# Shaping a minibinder for POP8, swap by swap

Our starting design was a helical minibinder of 92 residues, set against POP8, a subunit of yeast ribonucleases P and MRP. Every structure and outcome here was computed, and none was measured at the bench.

Target: MGKKTFREWQYFKLSITSFDQDVDDAHAIDQMTWRQWLNNALKRSYGIFGEGVEYSFLHVDDKLAYIRVNHADKDTFSSSISTYISTDELVGSPLTVSILQESSSLRLLEVTDDDRLWLKKVMEEEEQDCKCI

Starting design: GKKLKEVFEELDEFMKENGFSYEESDAVLRAFELFVRYLKRKGIKGMSPEEIEELFEEMEKSFDKFVEHSGLVNYSKLLNAFKFGFALLIAQ

This is the structural model for those sequences.
């Protein structure tokens, strides 16, 4: 009874917005704010098991985040996001996150031409991680 | 490493020997994997008996939330299997 030797991933394209237009217009959302939001959402929905969900930022730009999560955890991750609104403690106003796209294939994510460089780097890194050596 | 893989295998075998369905076993193993990741992220090592008790209390509370989303109903059975895995883990 052996475990699989490669990881299956799920990819998420997320957008984040504030209900306060002035806050929404003022700043891009940095990766630390994204991480705090996501961690709070997971903990609210699933407690310490939610806090155990591993996810990685592939890219963060303005109000967008591209995230990779273990495929087995995809439903835990997505339901946590879909049911959570932060309070005003992160940016002075509540934040909500929308799932713009979810895919088991990184190549199917809809990205701009400017995004192609970071996407190529991630694909190369994932290919390297999948090799036996 | 090697010892963690053995804990997962022993937990899986325990559940097979005790008549767990595939869905039940999958839910417990997924919960256990997330719990192990939580411990690694928090850097929890060498816990005192009091810290272990607090961890058990938080785990039981969170386990209810996690299993509720799966739609499974035999809660005590699933929790007992999870506790078996936890005992194997802390014995390492």
């Amino acid at each position: 009874m052996g475990k699989k030797t490669f990881r299956e991933w799920q990819y998420f394209k997320l957008s984040i917005t504030s209900f306060d237009q002035d806050v929404d217009d003022a700043h891009a959302i940095d990766q630390m704010t994204w991480r705090q939001w996501l961690n709070n959402a997971l903990k609210r929905s699933y407690g310490i098991f939610g806090e155990g969900v591993e996810y990685s930022f592939l890219h963060v730009d303005d109000k967008l985040a591209y995230i990779r999560v273990n495929h087995a955890d995809k439903d835990t991750f997505s339901s946590s996001i879909s049911t959570y609104i932060s309070t005003d403690e992160l940016v002075g106003s509540p934040l909500t996150v929308s799932i713009l796209q979810e895919s088991s294939s990184l190549r199917l994510l809809e990205v701009t031409d400017d995004d192609r460089l970071w996407l190529k780097k991630v694909m190369e890194e994932e290919e390297q991680d999948c090799k036996c050596i | 490493g090697k010892k963690l893989k053995e804990v997962f295998e022993e937990l899986d075998e325990f559940m097979k020997e005790n008549g767990f369905s595939y869905e039940e076993s999958d839910a417990v193993l997924r919960a256990f994997e997330l719990f192990v990741r939580y411990l690694k992220r928090k850097g929890i090592k060498g816990m005192s008996p009091e810290e272990i008790e607090e961890l058990f209390e938080e785990m039981e509370k969170s386990f209810d939330k996690f299993v509720e989303h799966s739609g499974l109903v035999n809660y005590s059975k699933l929790l007992n299997a999870f506790k078996f895995g936890f005992a194997l883990l802390i014995a390492q």

The binder sat mainly on its second and third helices, with A31, L34, F35, S62, F63, F66 and, from helix 4, F82 gathered around the target's F49. Binder Y38, E58 and M59 lay against target I48, and binder H69 met target Y46. Along one edge, binder R37 formed salt bridges with target E54 and D73, while binder R41 and K42 reached target E51.

Each step was compared with the best design so far, the current lead.

## 1. L34->Q

We began with L34->Q, which was predicted to be deleterious. The helix 2 leucine had rested on target F49 and V53. The variant could not be placed with confidence, so we could only infer that this scaffold missed the hydrophobic contact.

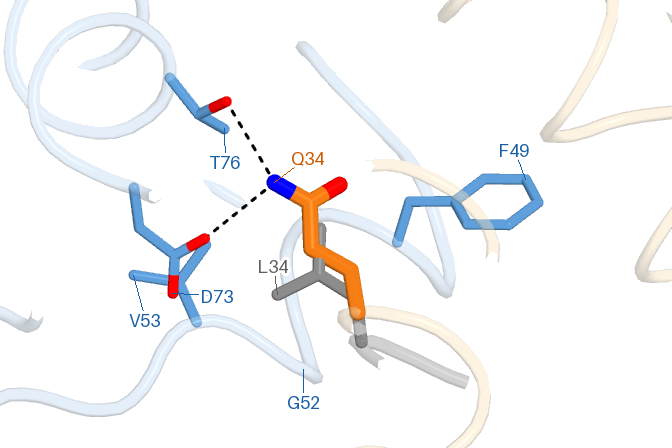
Binder swap L34->Q near target F49, V53, D73 and T76, with the old side chain gray, the new one orange and target residues blue. Each close-up shows one of several predicted models, with close polar atoms joined by dashes; the description keeps to bonds found in a majority of the models.

## 2. R37->Y/F63->A

With R37->Y/F63->A, predicted affinity fell. Tyrosine could not supply the charge that had paired with target E54 and D73, and alanine lacked the ring that had met target F49. Either loss might have mattered, but no reliable pose emerged.

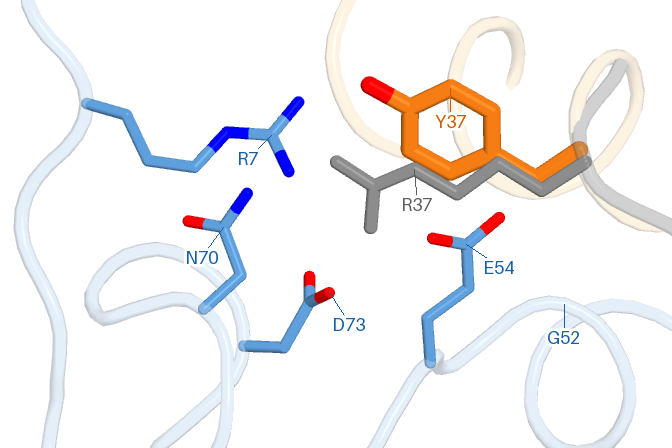
Binder swap R37->Y beside target G52, E54 and D73.

## 3. A31->K/R41->M/F63->L

The triple A31->K/R41->M/F63->L was predicted to destabilize the complex severely, and its placement was uncertain. Binder A31 and F63 had both touched target F49, while R41 had hydrogen-bonded to the backbone of target E51 and V53. A lysine beside that ring looked costly, though it was not tested alone.

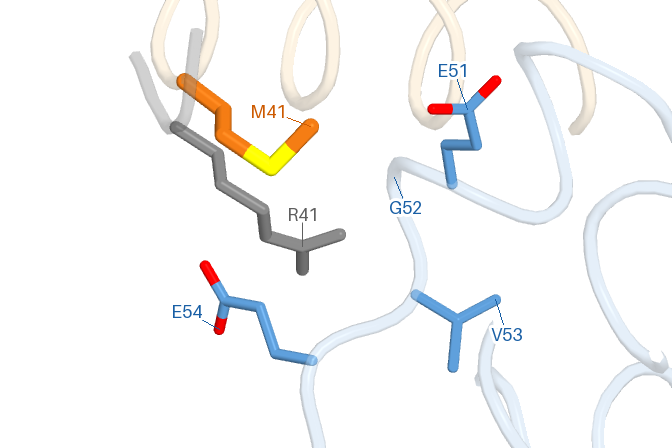
Binder swap R41->M beside target E51, G52, V53 and E54.

## 4. F66->V

Next came F66->V, predicted to stabilize the complex, and it became the current lead. On helix 3, valine still touched target F49 but gave up target Y46. Binder K65 gained contact with target S45 and Y46, and binder H69 with S45, while binder M59 left target I48. Perhaps the smaller side chain let this end of the helix settle closer.

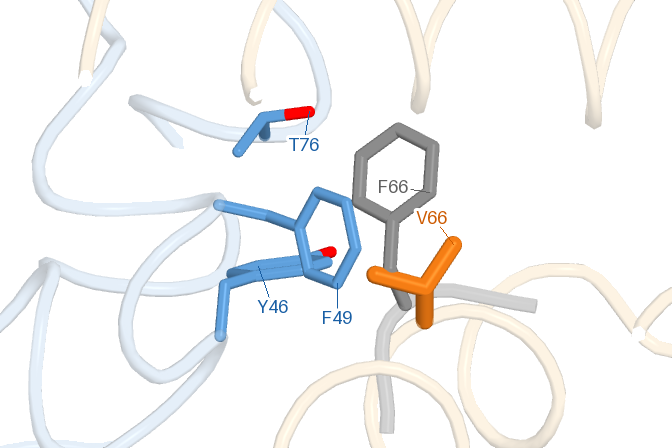
Binder swap F66->V near target Y46, F49 and T76.

## 5. L34->Q

On this background, L34->Q was predicted to be neutral and was not kept. Glutamine stayed against target F49, trading contact with target G52 and V53 for hydrogen bonds to D73 and T76. Those gains and losses apparently balanced. Notice that the same swap had fared differently before V66 arrived.

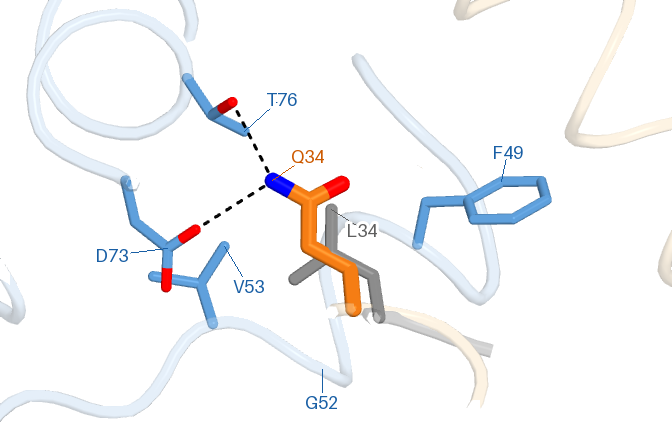
Binder swap L34->Q among target F49, G52, V53, D73 and T76.

## 6. L34->Q/S62->D/A87->R

Predicted affinity rose with L34->Q/S62->D/A87->R, and all three were carried forward. Binder Q34 bonded to target D73 and T76, this time also touching V53. On helix 3, D62 preserved serine's hydrogen bond to the target's I48 backbone and added packing against that residue. Position 87 had no lasting target contact either way. Since Q34 alone had been neutral in the model, the gain probably involved its companions.

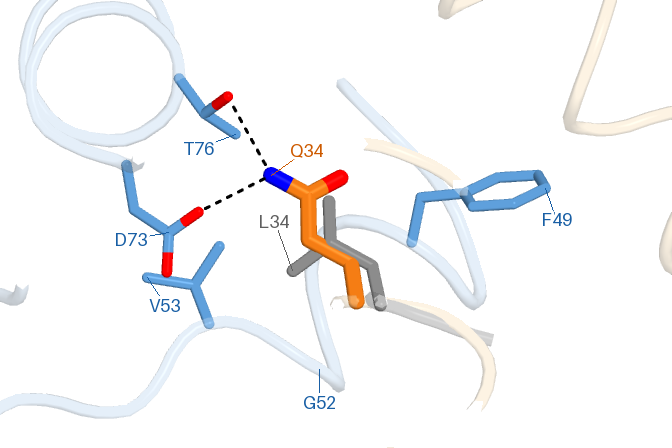
Binder swap L34->Q with target F49, V53, D73 and T76 alongside.

## 7. D64->P

By the model, D64->P made the design less likely to bind. Neither residue held a target contact, but binder H69 lost touch with target S45. Proline lacks the backbone NH that a helix relies on, so it may have distorted helix 3.

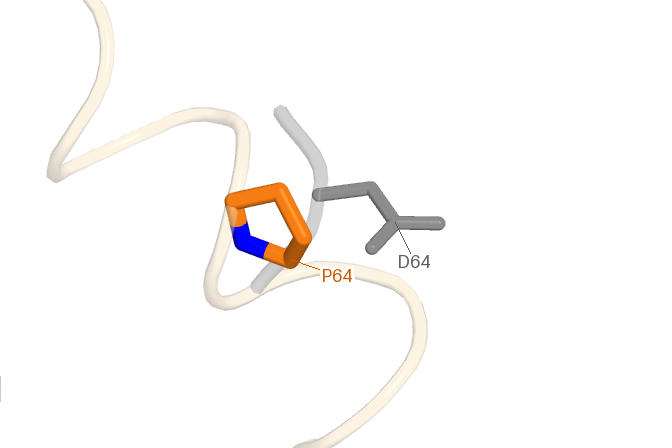
Binder swap D64->P, with no target residue near enough to draw.

## 8. F8->W

F8->W left predicted affinity essentially unchanged, and the current lead stood. Neither ring on helix 1 engaged the target consistently. Binder H69 picked up a hydrogen bond to the target's S45 backbone, without evident benefit.

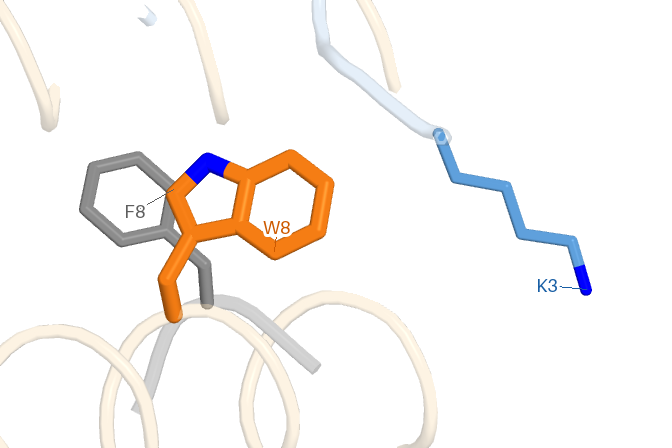
Binder swap F8->W near target K3.

## 9. L29->R/R30->I

The pair L29->R/R30->I was predicted to be beneficial and became the current lead. On helix 2, position 29 made no stable target contact before or after. Binder R30 had leaned on target A72, whereas isoleucine only grazed A72 and D73. These contacts did not explain the gain.

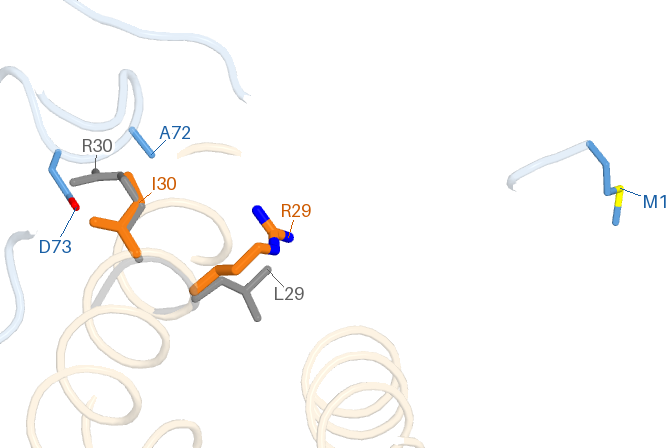
Binder swaps L29->R/R30->I near target M1, A72 and D73.

## 10. R41->W/K65->M

The model rated R41->W/K65->M about as likely to bind as the current lead, so it was set aside. Tryptophan exchanged a hydrogen bond to the target's E51 backbone for packing on G52, V53 and E54, possibly an even trade. Methionine covered target S45 and Y46 as lysine had, suggesting that chain length mattered more there than charge.

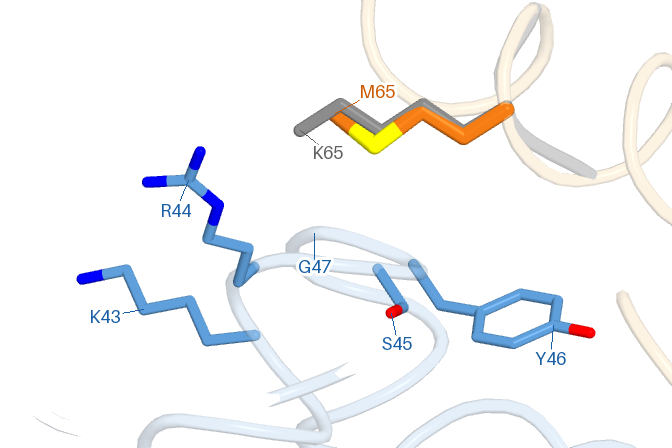
Binder swap K65->M beside target R44, S45 and Y46.

## 11. Q34->T

With Q34->T, predicted affinity dropped sharply. Threonine touched only target G52, losing F49, V53 and the hydrogen bonds to D73 and T76. Binder R37 also stopped packing against target E54. A short, branched side chain seemingly could not span this site as leucine or glutamine had.

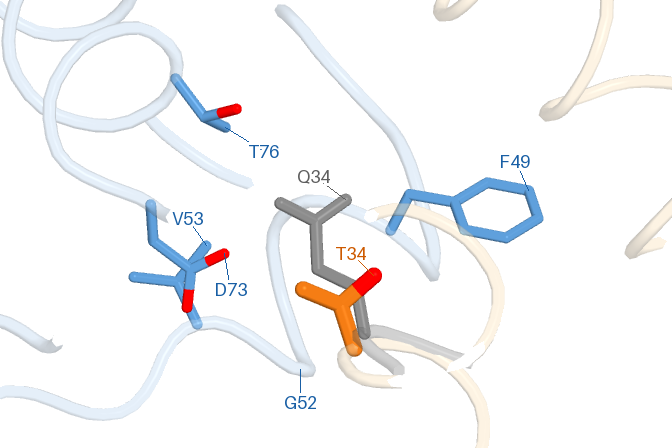
Binder swap Q34->T among target F49, G52, V53, D73 and T76.

## 12. D62->Q/H69->F

D62->Q/H69->F was predicted to destabilize the complex. Glutamine retained the bond to the target's I48 backbone but lost target F49, and binder E58 came away from I48. Phenylalanine stayed on target Y46 while exchanging S45 for S79. Either larger side chain may have disturbed the seating of helix 3.

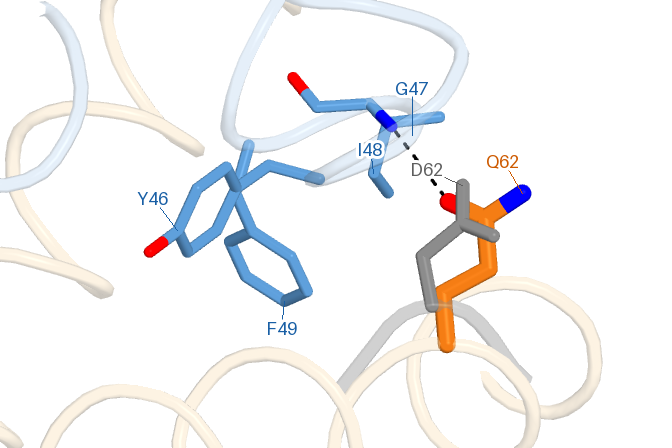
Binder swap D62->Q beside target G47, I48 and F49.

## 13. R41->D/F63->H

After R41->D/F63->H, the design was far less likely to bind, by the model, and had no dependable pose. Aspartate replaced the donor to the target's E51 backbone with a negative charge near acidic E51 and E54. Histidine put a polar ring where phenylalanine had met target F49. Both were plausible culprits.

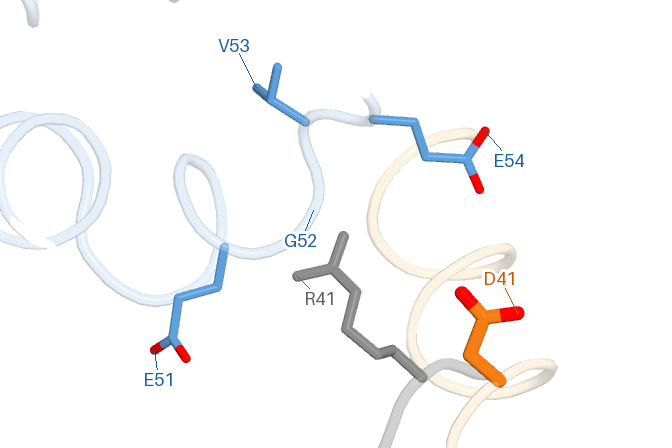
Binder swap R41->D near target E51 and E54, with the variant laid onto the earlier design's pose.

## 14. A31->M/F35->L

A31->M/F35->L came out as deleterious in the prediction. Both helix 2 positions still touched target F49, but L35 no longer reached target I48, which binder M59 now contacted. Methionine may have crowded a space suited to alanine, or the lost ring may have mattered.

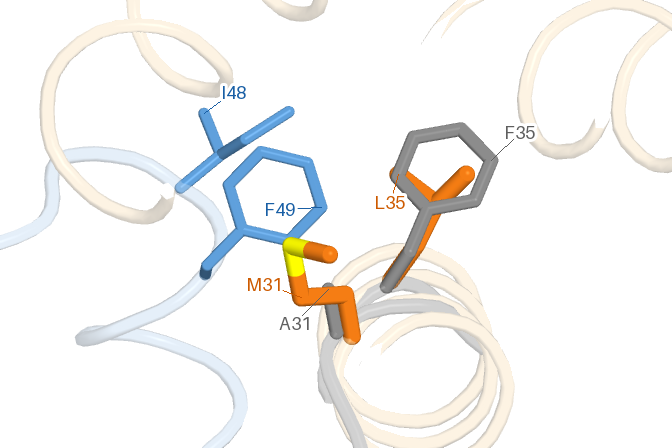
Binder swaps A31->M/F35->L beside target I48 and F49.

## 15. R41->V/D62->G/F63->L

Predicted affinity fell steeply with R41->V/D62->G/F63->L. Binder V41 lost hold of the target, G62 lost the bond to the target's I48 backbone, and both G62 and L63 merely brushed target F49. Glycine could also have loosened helix 3. With so much removed together, no single swap could be blamed.

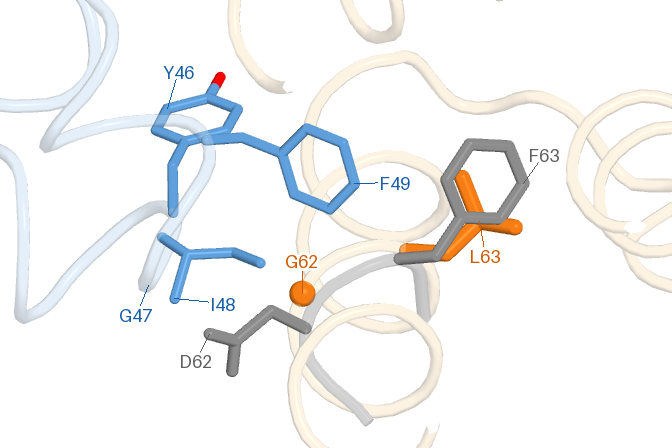
Binder swaps D62->G/F63->L near target Y46, G47, I48 and F49.

## 16. F35->L/F63->L

F35->L/F63->L was predicted to be neutral and was not adopted. Both leucines stayed against target F49, and binder M59 touched target I48 as position 35 let go. Aromatic rings therefore seemed dispensable here. That cast suspicion on M31 in step 14, and on the companions of L63 in steps 3 and 15.

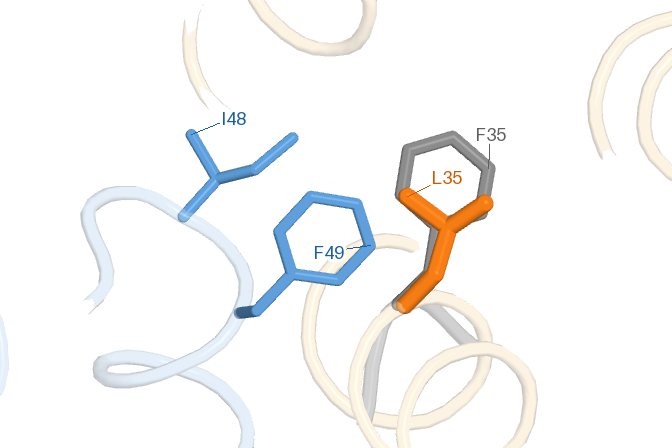
Binder swap F35->L beside target I48 and F49.

## 17. Q34->R/R37->M

Q34->R/R37->M was predicted to be strongly destabilizing. Binder R34 kept glutamine's packing partners, bonded to target T76 and formed a salt bridge with target D73. Binder M37, however, gave up arginine's bridge to D73 and its contact with target E54. Elsewhere, binder F35 left target F49 and binder H69 left target S45. The new polar contacts apparently could not offset these losses.

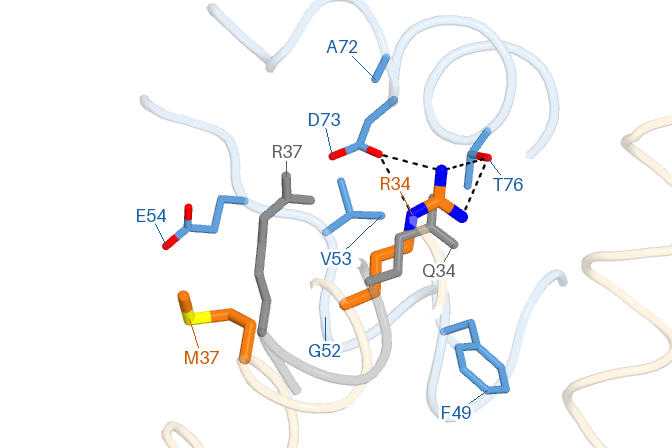
Binder swaps Q34->R/R37->M among target F49, G52, E54, D73 and T76.

## The resulting design

The overall best came from step 9 and carried L29->R/R30->I/L34->Q/S62->D/F66->V/A87->R. It was far more likely to bind than the start, by the model, with a confidently predicted interface.

Final design: GKKLKEVFEELDEFMKENGFSYEESDAVRIAFEQFVRYLKRKGIKGMSPEEIEELFEEMEKDFDKVVEHSGLVNYSKLLNAFKFGFRLLIAQ

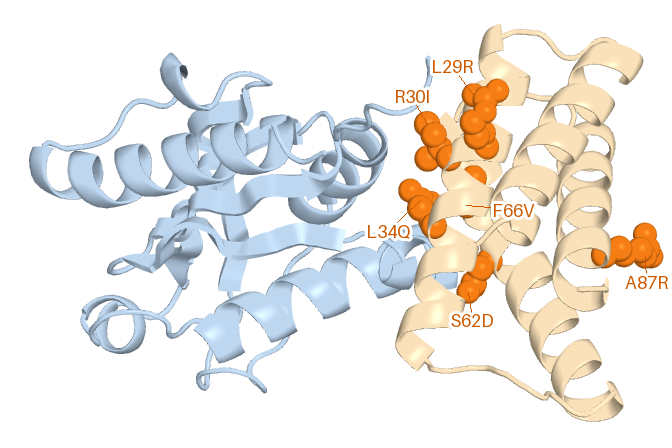
The whole final complex, with the target pale blue, the binder pale orange and side chains that differ from the start as orange spheres.

## What POP8 wants from a binder

The predictions favored a hydrophobic pocket around target F49, lined by binder A31, F35, F63, V66 and F82. Valine beat phenylalanine at 66, and leucines were tolerated together at 35 and 63. Designs with a long side chain at 31, or alanine or histidine at 63, fared worse, though always alongside other swaps.

Along the polar edge, they favored enough reach at binder 34, where glutamine touched target F49 while bonding to D73 and T76, and an arginine at 37 facing target D73. Binder 41 appeared to need a large side chain able to bond or pack near target E51 to E54.

On helix 3, the preferred arrangement had a compact polar residue at 62, bonding to the target's I48 backbone, with K65 and H69 over target S45 and Y46. The predictions argued against threonine at 34 and proline at 64 and, less directly, against acid at 41 and glycine at 62.